# Variants of an antibody Fv against a Cellvibrionales dUTP diphosphatase

The target was dUTP diphosphatase from Cellvibrionales: MATIKFKRLGEHGLPLPSRGNEFAAGVDMAYAGESTVIAAGQRKLLKSGFSVMLPAGHYGRIAPRSGLAYKHGIDVMAGVIDIDYRGEVGIILYNTSEKDFIVSFGDKIAQLVVEAISYASPELVDELPETDRGEGGYGSTGHSVLA

The starting design was an antibody Fv: VH: QVQLQESGAELVRPGASVKLSCKASGYTFTLYNINWVKQRPGQGLEWIGNIEVLDGDTNYNQKFKDKATLTVDKSSNTAYIQLSSPTSEDSAVYYCTRWSGGKRYWGQGTTLTVSA VL: DIQLTQSPALMSASPGEKVTMTCSASSSIYSVYWYQQKPRSSPKPWIYLTSNLASGVPARFSGSGSGTSYSLTISSMEAEDAATYYCQQEFLPPFTFGGGTKLELK

Modelled complex:
């Protein structure tokens, strides 16, 4: 069974990142740094205290936690972790709300989702095969399931 | 061993800007913030501010925002506090500290004396 | 800013006495940190995250509290415990200190 390998950076004392339950898509990532504030409308790079080795054929995605997003307006910016990255996993939080957001040591601030990915090479072509949709888009197949 | 080695005692005239240093060793410097604390003789402790070593982001106690400037030099693992326009009120011991996981490491302190 | 008020500012205790000093926050915080300082020395970490003793701190020391009210307790005073004790909050910058409690041997 493939594993996500975590390396502890420094001596922060956080437990190994884990899933909230057996069905959780992501591994909870906690804040490893000294308490800080993300001002209303601002973003901040937060430390996870770990680097990671992802299993072959996958990349890592730092995703928001639904409770933080809904209750506090906290989203994640960027968050693609390539398979060969060995630096500290950084978590960029964006505070979309009108209130300052306090981040304390040990707070679960994001989740890491390990996703299978294709590394298909780009190829320039003169033409693409036609489809029923063609150049249709932006609602070309209808806008409601009730029609 | 985590060590924070602060610069030696300083004696300066009023108004002469001064820069105190804190050299870190025994850990990866960019992993942790450096905090600065002031203590006047016979008095309590005041938090001046901190600096996030990795990106240089600073937080200042409002009392010190026009007095202190915090910087780092990552190539030498050294943090600095610069005090502008010193007065006798700035005569104190200045400590650098590193916080990690609820624990705080202290430098030995630098005594600054501002005298006419 | 979160202000920390330590009480009493000055106290005395005889050897063997139980000592309790307090640290009150102006708004709710998650934990406090305690430091012991003796003359001509830097502050020493004493208790972290409210109740955890720093390395080398005698077991007669304990910390407790939550919300706005925290305390440091010495179950049985010893001469070496005479010092000034400071509390600090690390919840919201600025990371303020209390004014200190000076504990003297009676």
């Amino acid at each position: 069974m493939a594993t996500i390998k975590f390396k502890r950076l420094g001596e922060h004392g956080l437990p190994l990142p884990s899933r909230g339950n057996e069905f959780a898509a992501g591994v909870d990532m906690a804040y490893a740094g000294e308490s800080t504030v993300i001002a209303a409308g601002q973003r901040k790079l937060l430390k996870s205290g770990f680097s990671v080795m992802l299993p072959a054929g996958h990349y890592g995605r730092i995703a928001p936690r639904s409770g933080l997003a809904y209750k506090h307006g906290i989203d994640v910016m960027a968050g693609v972790i390539d398979i060969d990255y060995r630096g500290e996993v950084g978590i960029i939080l964006y505070n979309t709300s009108e209130k300052d957001f306090i981040v304390s040591f040990g707070d679960k601030i994001a989740q890491l989702v390990v996703e299978a990915i294709s590394y298909a090479s780009p190829e320039l072509v003169d033409e693409l095969p036609e489809t029923d949709r063609g150049e249709g888009g932006y609602g070309s197949t209808g806008h409601s399931v009730l029609a | 061993q985590v060590q924070l080695q602060e610069s030696g005692a300083e004696l300066v005239r009023p108004g002469a800007s001064v820069k105190l240093s804190c050299k870190a060793s025994g850990y990866t410097f960019t992993l942790y913030n450096i905090n600065w604390v002031k203590q006047r003789p016979g008095q309590g402790l005041e938090w001046i501010g901190n600096i996030e070593v990795l990106d240089g982001d600073t937080n200042y106690n409002q009392k010190f925002k026009d007095k202190a400037t915090l910087t780092v030099d990552k190539s030498s693992n050294t943090a600095y506090i610069q005090l502008s326009s010193p007065t006798s009120e700035d005569s104190a011991v200045y400590y650098c500290t590193r916080w990690s996981g609820g624990k705080r490491y202290w430098g030995q302190g630098t005594t600054l004396t501002v005298s006419a | 800013d979160i202000q920390l008020t330590q009480s009493p500012a000055l106290m005395s205790a005889s050897p063997g006495e139980k000592v309790t000093m307090t640290c009150s926050a102006s708004s709710s915080i998650y934990s406090v940190y305690w430091y012991q300082q003796k003359p001509r020395s830097s502050p020493k970490p004493w208790i972290y995250l409210t109740s955890n003793l720093a390395s080398g701190v005698p077991a007669r020391f304990s910390g407790s509290g939550s919300g706005t009210s925290y305390s440091l307790t010495i179950s049985s005073m010893e001469a070496e415990d005479a010092a000034t004790y400071y509390c600090q909050q690390e919840f919201l910058p600025p990371f303020t200190f209390g004014g200190g409690t000076k504990l003297e041997l009676k």

In the starting model, the site centered on the target loop carrying E34. This glutamate accepted hydrogen bonds from heavy-chain N33, N35 and N50 and formed a salt bridge with heavy-chain R104, while heavy-chain W99 and light-chain F95 lay against it. Farther out, the heavy chain reached the target's E11 loop and the strand bearing K44 and K47, and the light chain met target S35 and I102.

Residues are numbered sequentially along each chain, not by an antibody convention. All structures and outcomes here were computed, and none was confirmed by experiment. Each candidate was made from the best design so far and compared with it.

## Heavy-chain N33K and E52Q

With heavy-chain N33K and E52Q together, predicted affinity fell sharply. N33 in CDR-H1 had hydrogen-bonded to target E34, and E52 in CDR-H2 had formed a salt bridge with target K44. The candidate could not be placed reliably on the target, so its contacts are unknown. Lysine may have been too long for the space beside E34, and glutamine lacks the charge to pair with K44, but the two effects could not be separated.

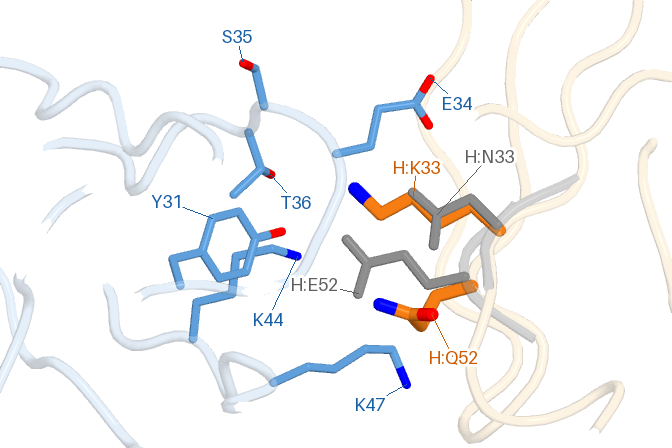
Heavy-chain N33K and E52Q are laid onto the earlier design's pose near target E34, K44 and K47, with old side chains gray, new ones orange and target residues blue. Each close-up shows one of several predicted models, with close polar atoms joined by dashes; a bond that most other predictions lack is treated as absent in the text.

## Heavy-chain S100R and Y105R

Two changes in CDR-H3, heavy-chain S100R and Y105R, left predicted affinity about where it was. S100 had only grazed target E11 and H12, whereas R100 lay along E11, forming a salt bridge and a hydrogen bond to its backbone. Meanwhile, R105 lost the tyrosine's hydrogen bond to E11, and heavy-chain T30 lost its backbone bond to target K47. Gains and losses may have canceled, or these contacts may have mattered little. Neither change was kept.

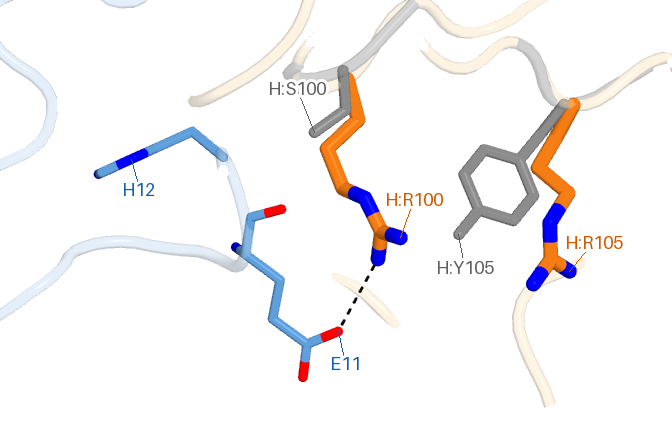
Heavy-chain S100R and Y105R are shown with target E11 and H12.

## Heavy-chain N35H and light-chain P93T

The candidate carrying heavy-chain N35H and light-chain P93T was a far poorer predicted binder. N35 had donated a hydrogen bond to target E34, while P93 in CDR-L3 had just brushed target S35 and V37. No trustworthy pose emerged for the new complex. A histidine ring might crowd the glutamate, and losing proline might loosen CDR-L3, so either change could have been responsible.

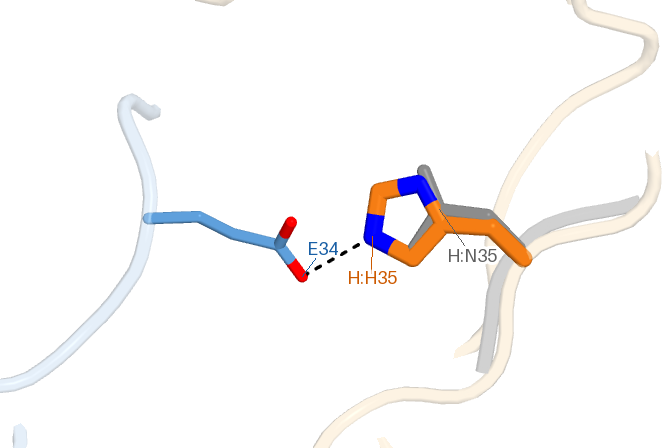
Heavy-chain N35H is shown beside target E34.

## Light-chain F91W

Light-chain F91W made no appreciable difference to predicted affinity. The phenylalanine in CDR-L3 had rested on target I102. Tryptophan preserved that contact, extended to target S104 and made a backbone hydrogen bond with target S35. The smaller ring apparently supplied most of the useful packing already, and the starting design remained the best so far.

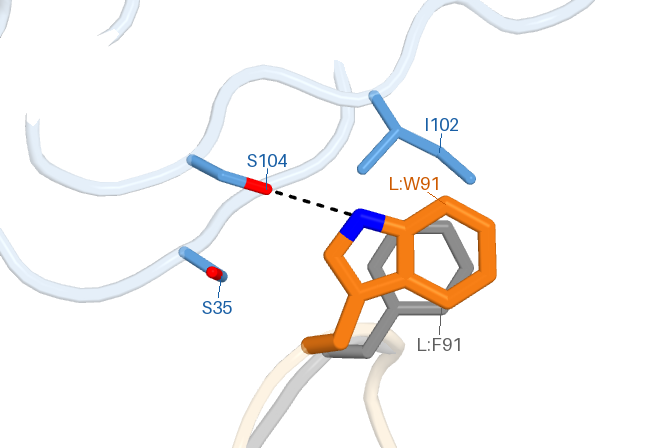
Light-chain F91W appears with target S35, I102 and S104.

## Light-chain F95Y

Predicted affinity fell with light-chain F95Y. The phenylalanine had packed against target E34 and S35. Tyrosine hydrogen-bonded to the side chain and backbone of S35 but no longer packed against E34, and heavy-chain Y105 lost its bond to target E11. A hydroxyl must shed water to enter an interface, and the new bonds probably did not repay both that cost and the lost packing.

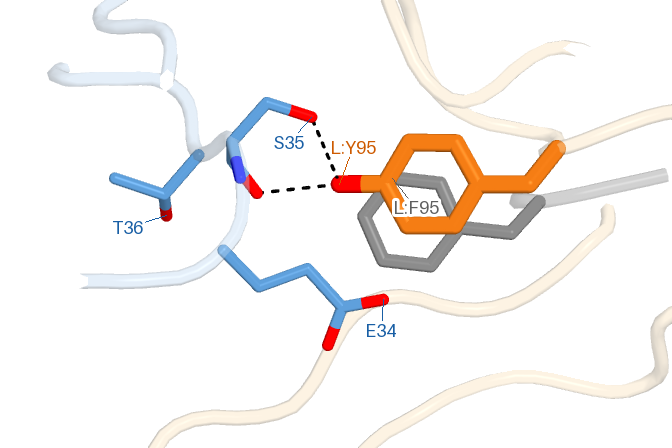
Light-chain F95Y is drawn against target E34, S35 and T36.

## Heavy-chain D55N and light-chain F91Y

Combining heavy-chain D55N with light-chain F91Y gave a better predicted binder, and both changes were carried forward. The contacts do not explain the gain. Neither aspartate nor asparagine at this CDR-H2 position held a steady contact, Y91 sat on target I102 as phenylalanine had, and heavy-chain T30 lost its backbone bond to target K47. Removing a negative charge near a partly acidic site may have helped, but neither change was tested alone.

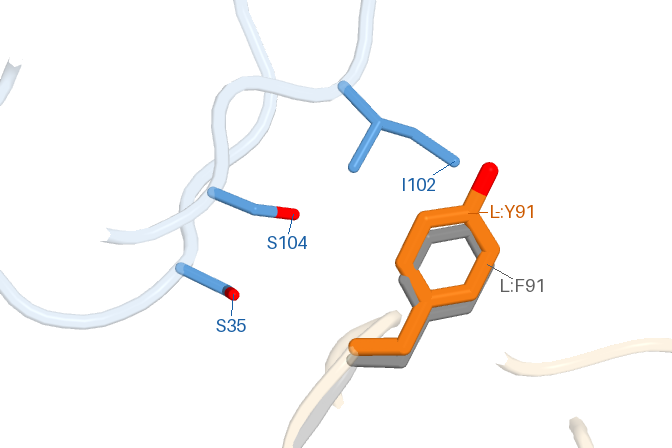
Light-chain F91Y is shown with target S35, I102 and S104.

## Heavy-chain Y32R

Heavy-chain Y32R caused a large fall in predicted affinity. The CDR-H1 tyrosine had hydrogen-bonded to the backbone of target E11, and arginine found no lasting partner despite the nearby acid. Heavy-chain L31 also came away from target L9, light-chain Y91 moved from target I102 to S104, and light-chain L49 met target F105. Differences across both chains suggest that the whole Fv had settled less favorably on the site.

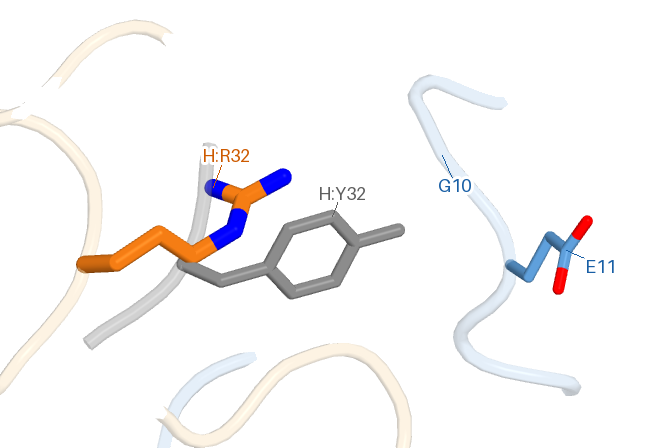
Heavy-chain Y32R appears beside target G10 and E11.

## Heavy-chain N35Q

Lengthening an amide by one methylene, heavy-chain N35Q, produced a much poorer predicted binder. Glutamine still hydrogen-bonded to target E34 and also packed against it, but E34 lost its hydrogen bond from heavy-chain N33 and its salt bridge with heavy-chain R104. The likely lesson is geometric: where several groups converge on one carboxylate, a longer side chain can keep its own bond while displacing those of its neighbors.

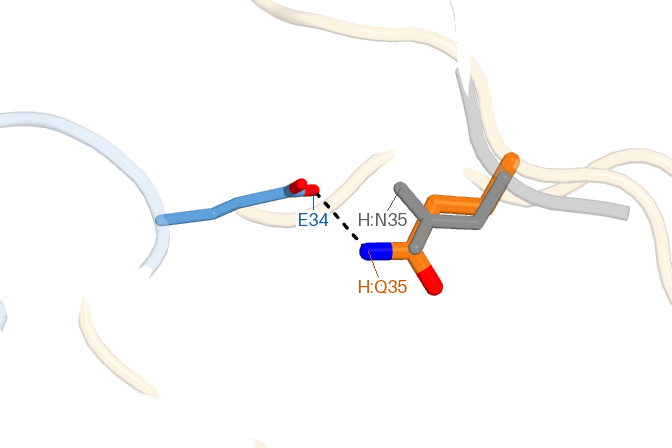
Heavy-chain N35Q is drawn with target E34.

## Heavy-chain E52L and light-chain F95W

Predicted affinity fell steeply when heavy-chain E52L was paired with light-chain F95W. Leucine could not replace the salt bridge to target K44 and made no consistent contact. Tryptophan stayed against target S35 but gave up the packing on E34, as tyrosine had at this position. New packing between light-chain P93 and target V37 evidently did not compensate, though how the loss divided between the changes is unknown.

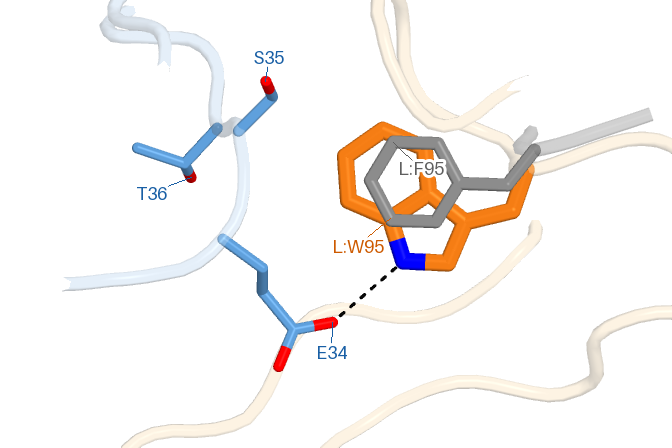
Light-chain F95W is shown near target E34, S35 and T36.

## Light-chain Y30K

With light-chain Y30K, predicted affinity rose, and this candidate became the best design so far. The CDR-L1 tyrosine had made no stable contact with the target. Lysine lay against target S104 and formed a salt bridge with target D107. Its flexible chain and terminal charge seem to have suited this loop, adding an interaction without disturbing the existing ones.

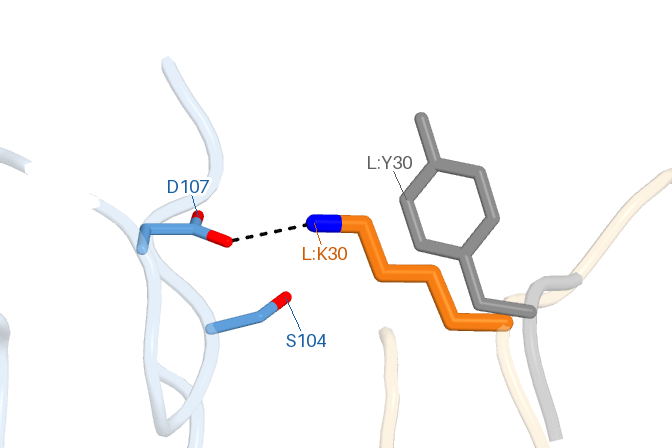
Light-chain Y30K appears with target S104 and D107.

## Heavy-chain N35L and Y105W

Heavy-chain N35L and Y105W together made a far poorer predicted binder. Leucine is close to asparagine in size, but its side chain cannot donate a hydrogen bond, and it scarcely reached target E34. Y105 had by now only a marginal contact with target E11, and tryptophan held none. The lost bond to E34 is the likelier cause, given the sensitivity seen with N35Q, although this pair did not isolate it.

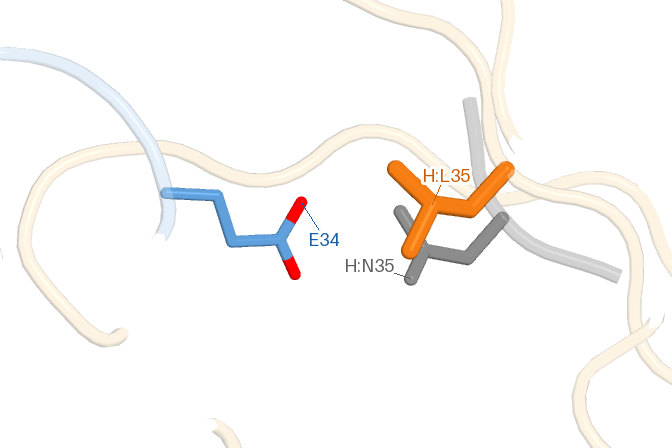
Heavy-chain N35L is shown next to target E34.

## Heavy-chain W99Q and G101A

The CDR-H3 changes heavy-chain W99Q and G101A lowered predicted affinity. Tryptophan had spread across target G33, E34 and F105, whereas glutamine only skimmed E34. Alanine picked up packing on F105 and heavy-chain K103 met target E11, but heavy-chain N50 and R104 both lost their hold on E34. The broad indole may have helped organize that polar network, though replacing glycine could also have altered the loop.

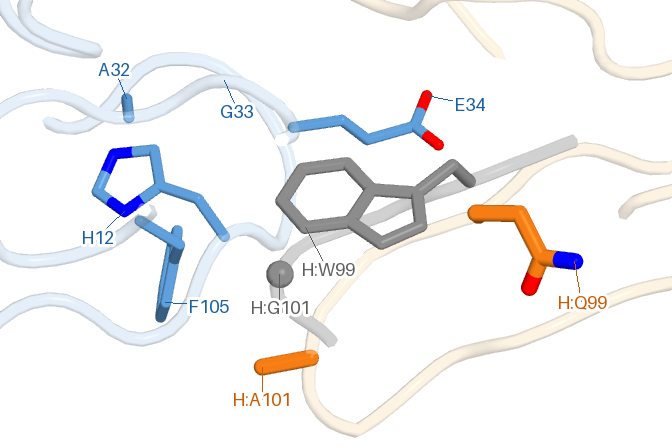
Heavy-chain W99Q and G101A are drawn with target H12, A32, G33, E34 and F105.

## Heavy-chain L54F

Heavy-chain L54F yielded a better predicted binder and was kept. Leucine at this CDR-H2 position had not engaged the target steadily, but phenylalanine packed against target L45, L46, K47, E88 and G90. Hydrogen bonds appeared around it, joining the backbone of heavy-chain L31 to target K47, heavy-chain E52 to target T36, and heavy-chain N55 to the backbone of target L45. A flat ring can lie across a strand surface, and this one probably helped seat its neighbors too.

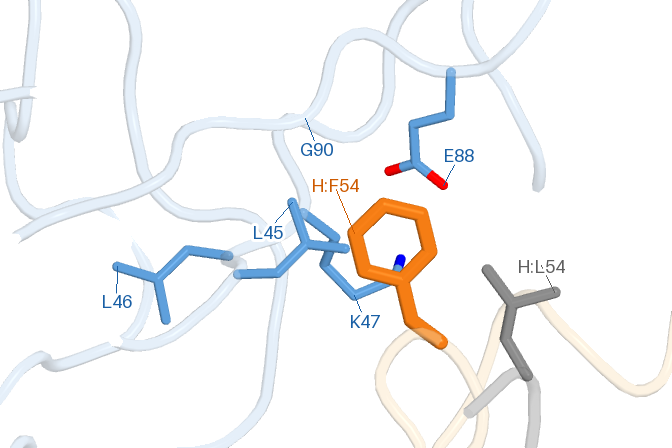
Heavy-chain L54F is shown with target L45, L46, K47, E88 and G90.

## Heavy-chain F54E and W99Q

Predicted affinity fell for the candidate with heavy-chain F54E and W99Q. Glutamate retained only a glancing contact with target K47, and the hydrogen bonds that had accompanied F54 disappeared. Its charge may also have been unwelcome near target E88. Q99 again gave up the tryptophan's packing on target G33, E34 and F105. With both aromatic surfaces removed at once, each plausibly contributed.

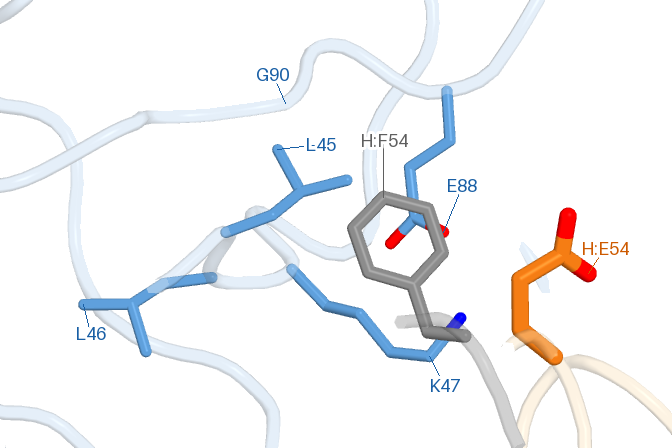
Heavy-chain F54E appears among target L45, L46, K47, E88 and G90.

## Heavy-chain Y32H

After heavy-chain Y32H, predicted affinity was essentially unchanged, and tyrosine was retained. Histidine lost the hydrogen bond to the backbone of target E11 and only lightly touched G10 and E11. That bond therefore seems dispensable. The earlier loss with arginine more likely came from putting a long, charged side chain where a compact ring had fitted.

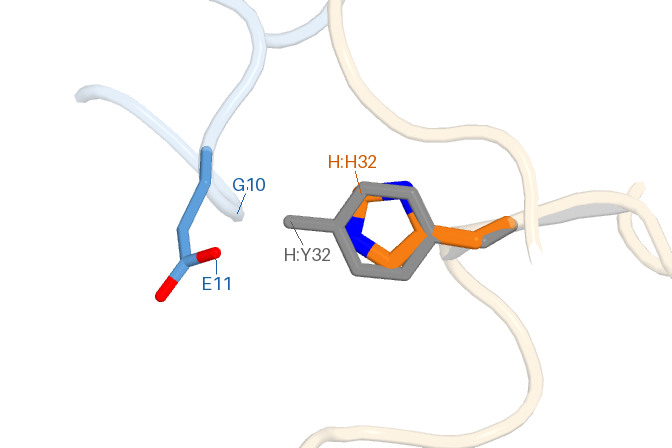
Heavy-chain Y32H is drawn beside target G10 and E11.

## Heavy-chain N33L

The heavy-chain N33L candidate was a poorer predicted binder. The hydrogen bond to target E34 vanished, leaving leucine in faint contact with E34 and K47. In CDR-H2, heavy-chain E52 left target T36 and K44 for a salt bridge with K47, and heavy-chain F54 slipped off target L46. The asparagine thus appears both to satisfy E34 and to support the adjacent loop.

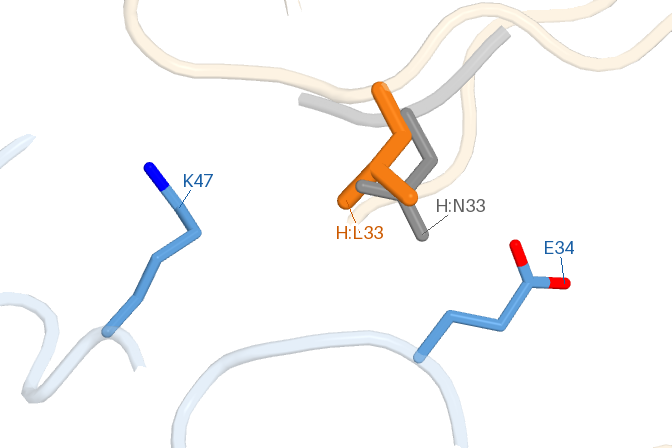
Heavy-chain N33L is shown with target E34 and K47.

## Heavy-chain S100D

Predicted affinity held about level with heavy-chain S100D, which was not carried forward. In the best design so far, serine hydrogen-bonded to the backbone of target E11. Aspartate lost that bond and brought a negative charge close to the glutamate. The contacts alone would suggest a penalty, so perhaps solvent or local flexibility softened the repulsion.

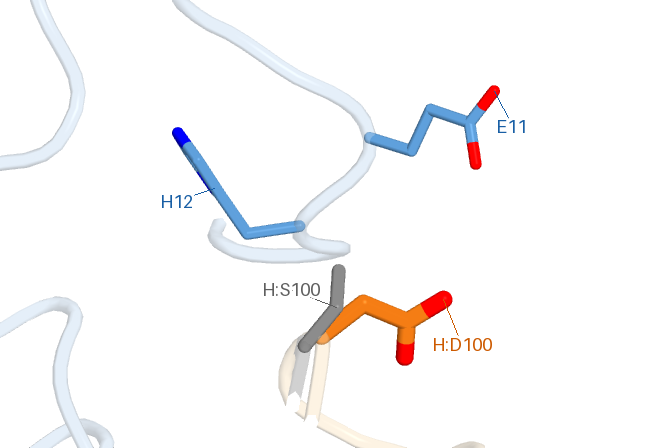
Heavy-chain S100D appears near target E11 and H12.

## The final design and what the target wants

The best design overall carried heavy-chain L54F and D55N with light-chain Y30K and F91Y. It was a far better predicted binder than the start, and its interface was modeled with confidence.

Its sequence was: VH: QVQLQESGAELVRPGASVKLSCKASGYTFTLYNINWVKQRPGQGLEWIGNIEVFNGDTNYNQKFKDKATLTVDKSSNTAYIQLSSPTSEDSAVYYCTRWSGGKRYWGQGTTLTVSA VL: DIQLTQSPALMSASPGEKVTMTCSASSSIKSVYWYQQKPRSSPKPWIYLTSNLASGVPARFSGSGSGTSYSLTISSMEAEDAATYYCQQEYLPPFTFGGGTKLELK

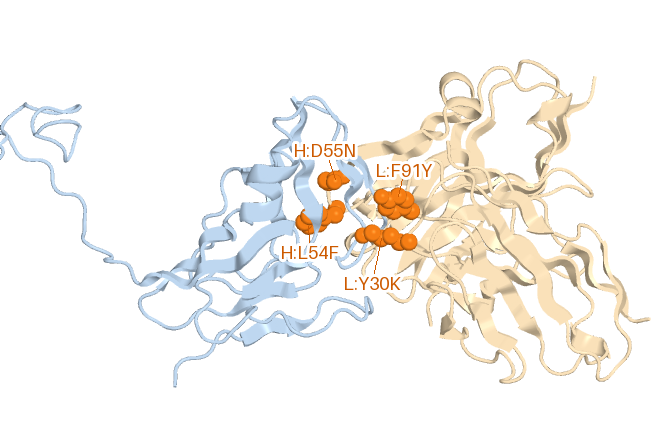
The whole final complex is shown with the target pale blue, the binder pale orange and the side chains that differ from the start as orange spheres.

Above all, the predictions favor a closely fitted polar pocket for target E34. Short amides at heavy-chain positions 33, 35 and 50 supply hydrogen bonds, heavy-chain R104 supplies the countercharge, and heavy-chain W99 and light-chain F95 provide aromatic walls. Candidates that lengthened the amide at position 35, made position 33 or 35 hydrophobic, shrank W99 or enlarged F95 were all poorer predicted binders, although several carried a second change.

Around that pocket, the predictions favor phenylalanine at heavy-chain 54 against the target's L45 to K47 strand, and lysine at light-chain 30 beside target D107. With less direct support, they favor an acid at heavy-chain 52 facing target K44, a neutral amide at heavy-chain 55 and an aromatic ring at light-chain 91 over target I102. Near the target's E11 loop, heavy-chain 100 appears tolerant, while heavy-chain 32 accepts tyrosine or histidine but not arginine. Adding positive charge there brought no predicted gain, and new contacts are best avoided when they come at the expense of those around target E34.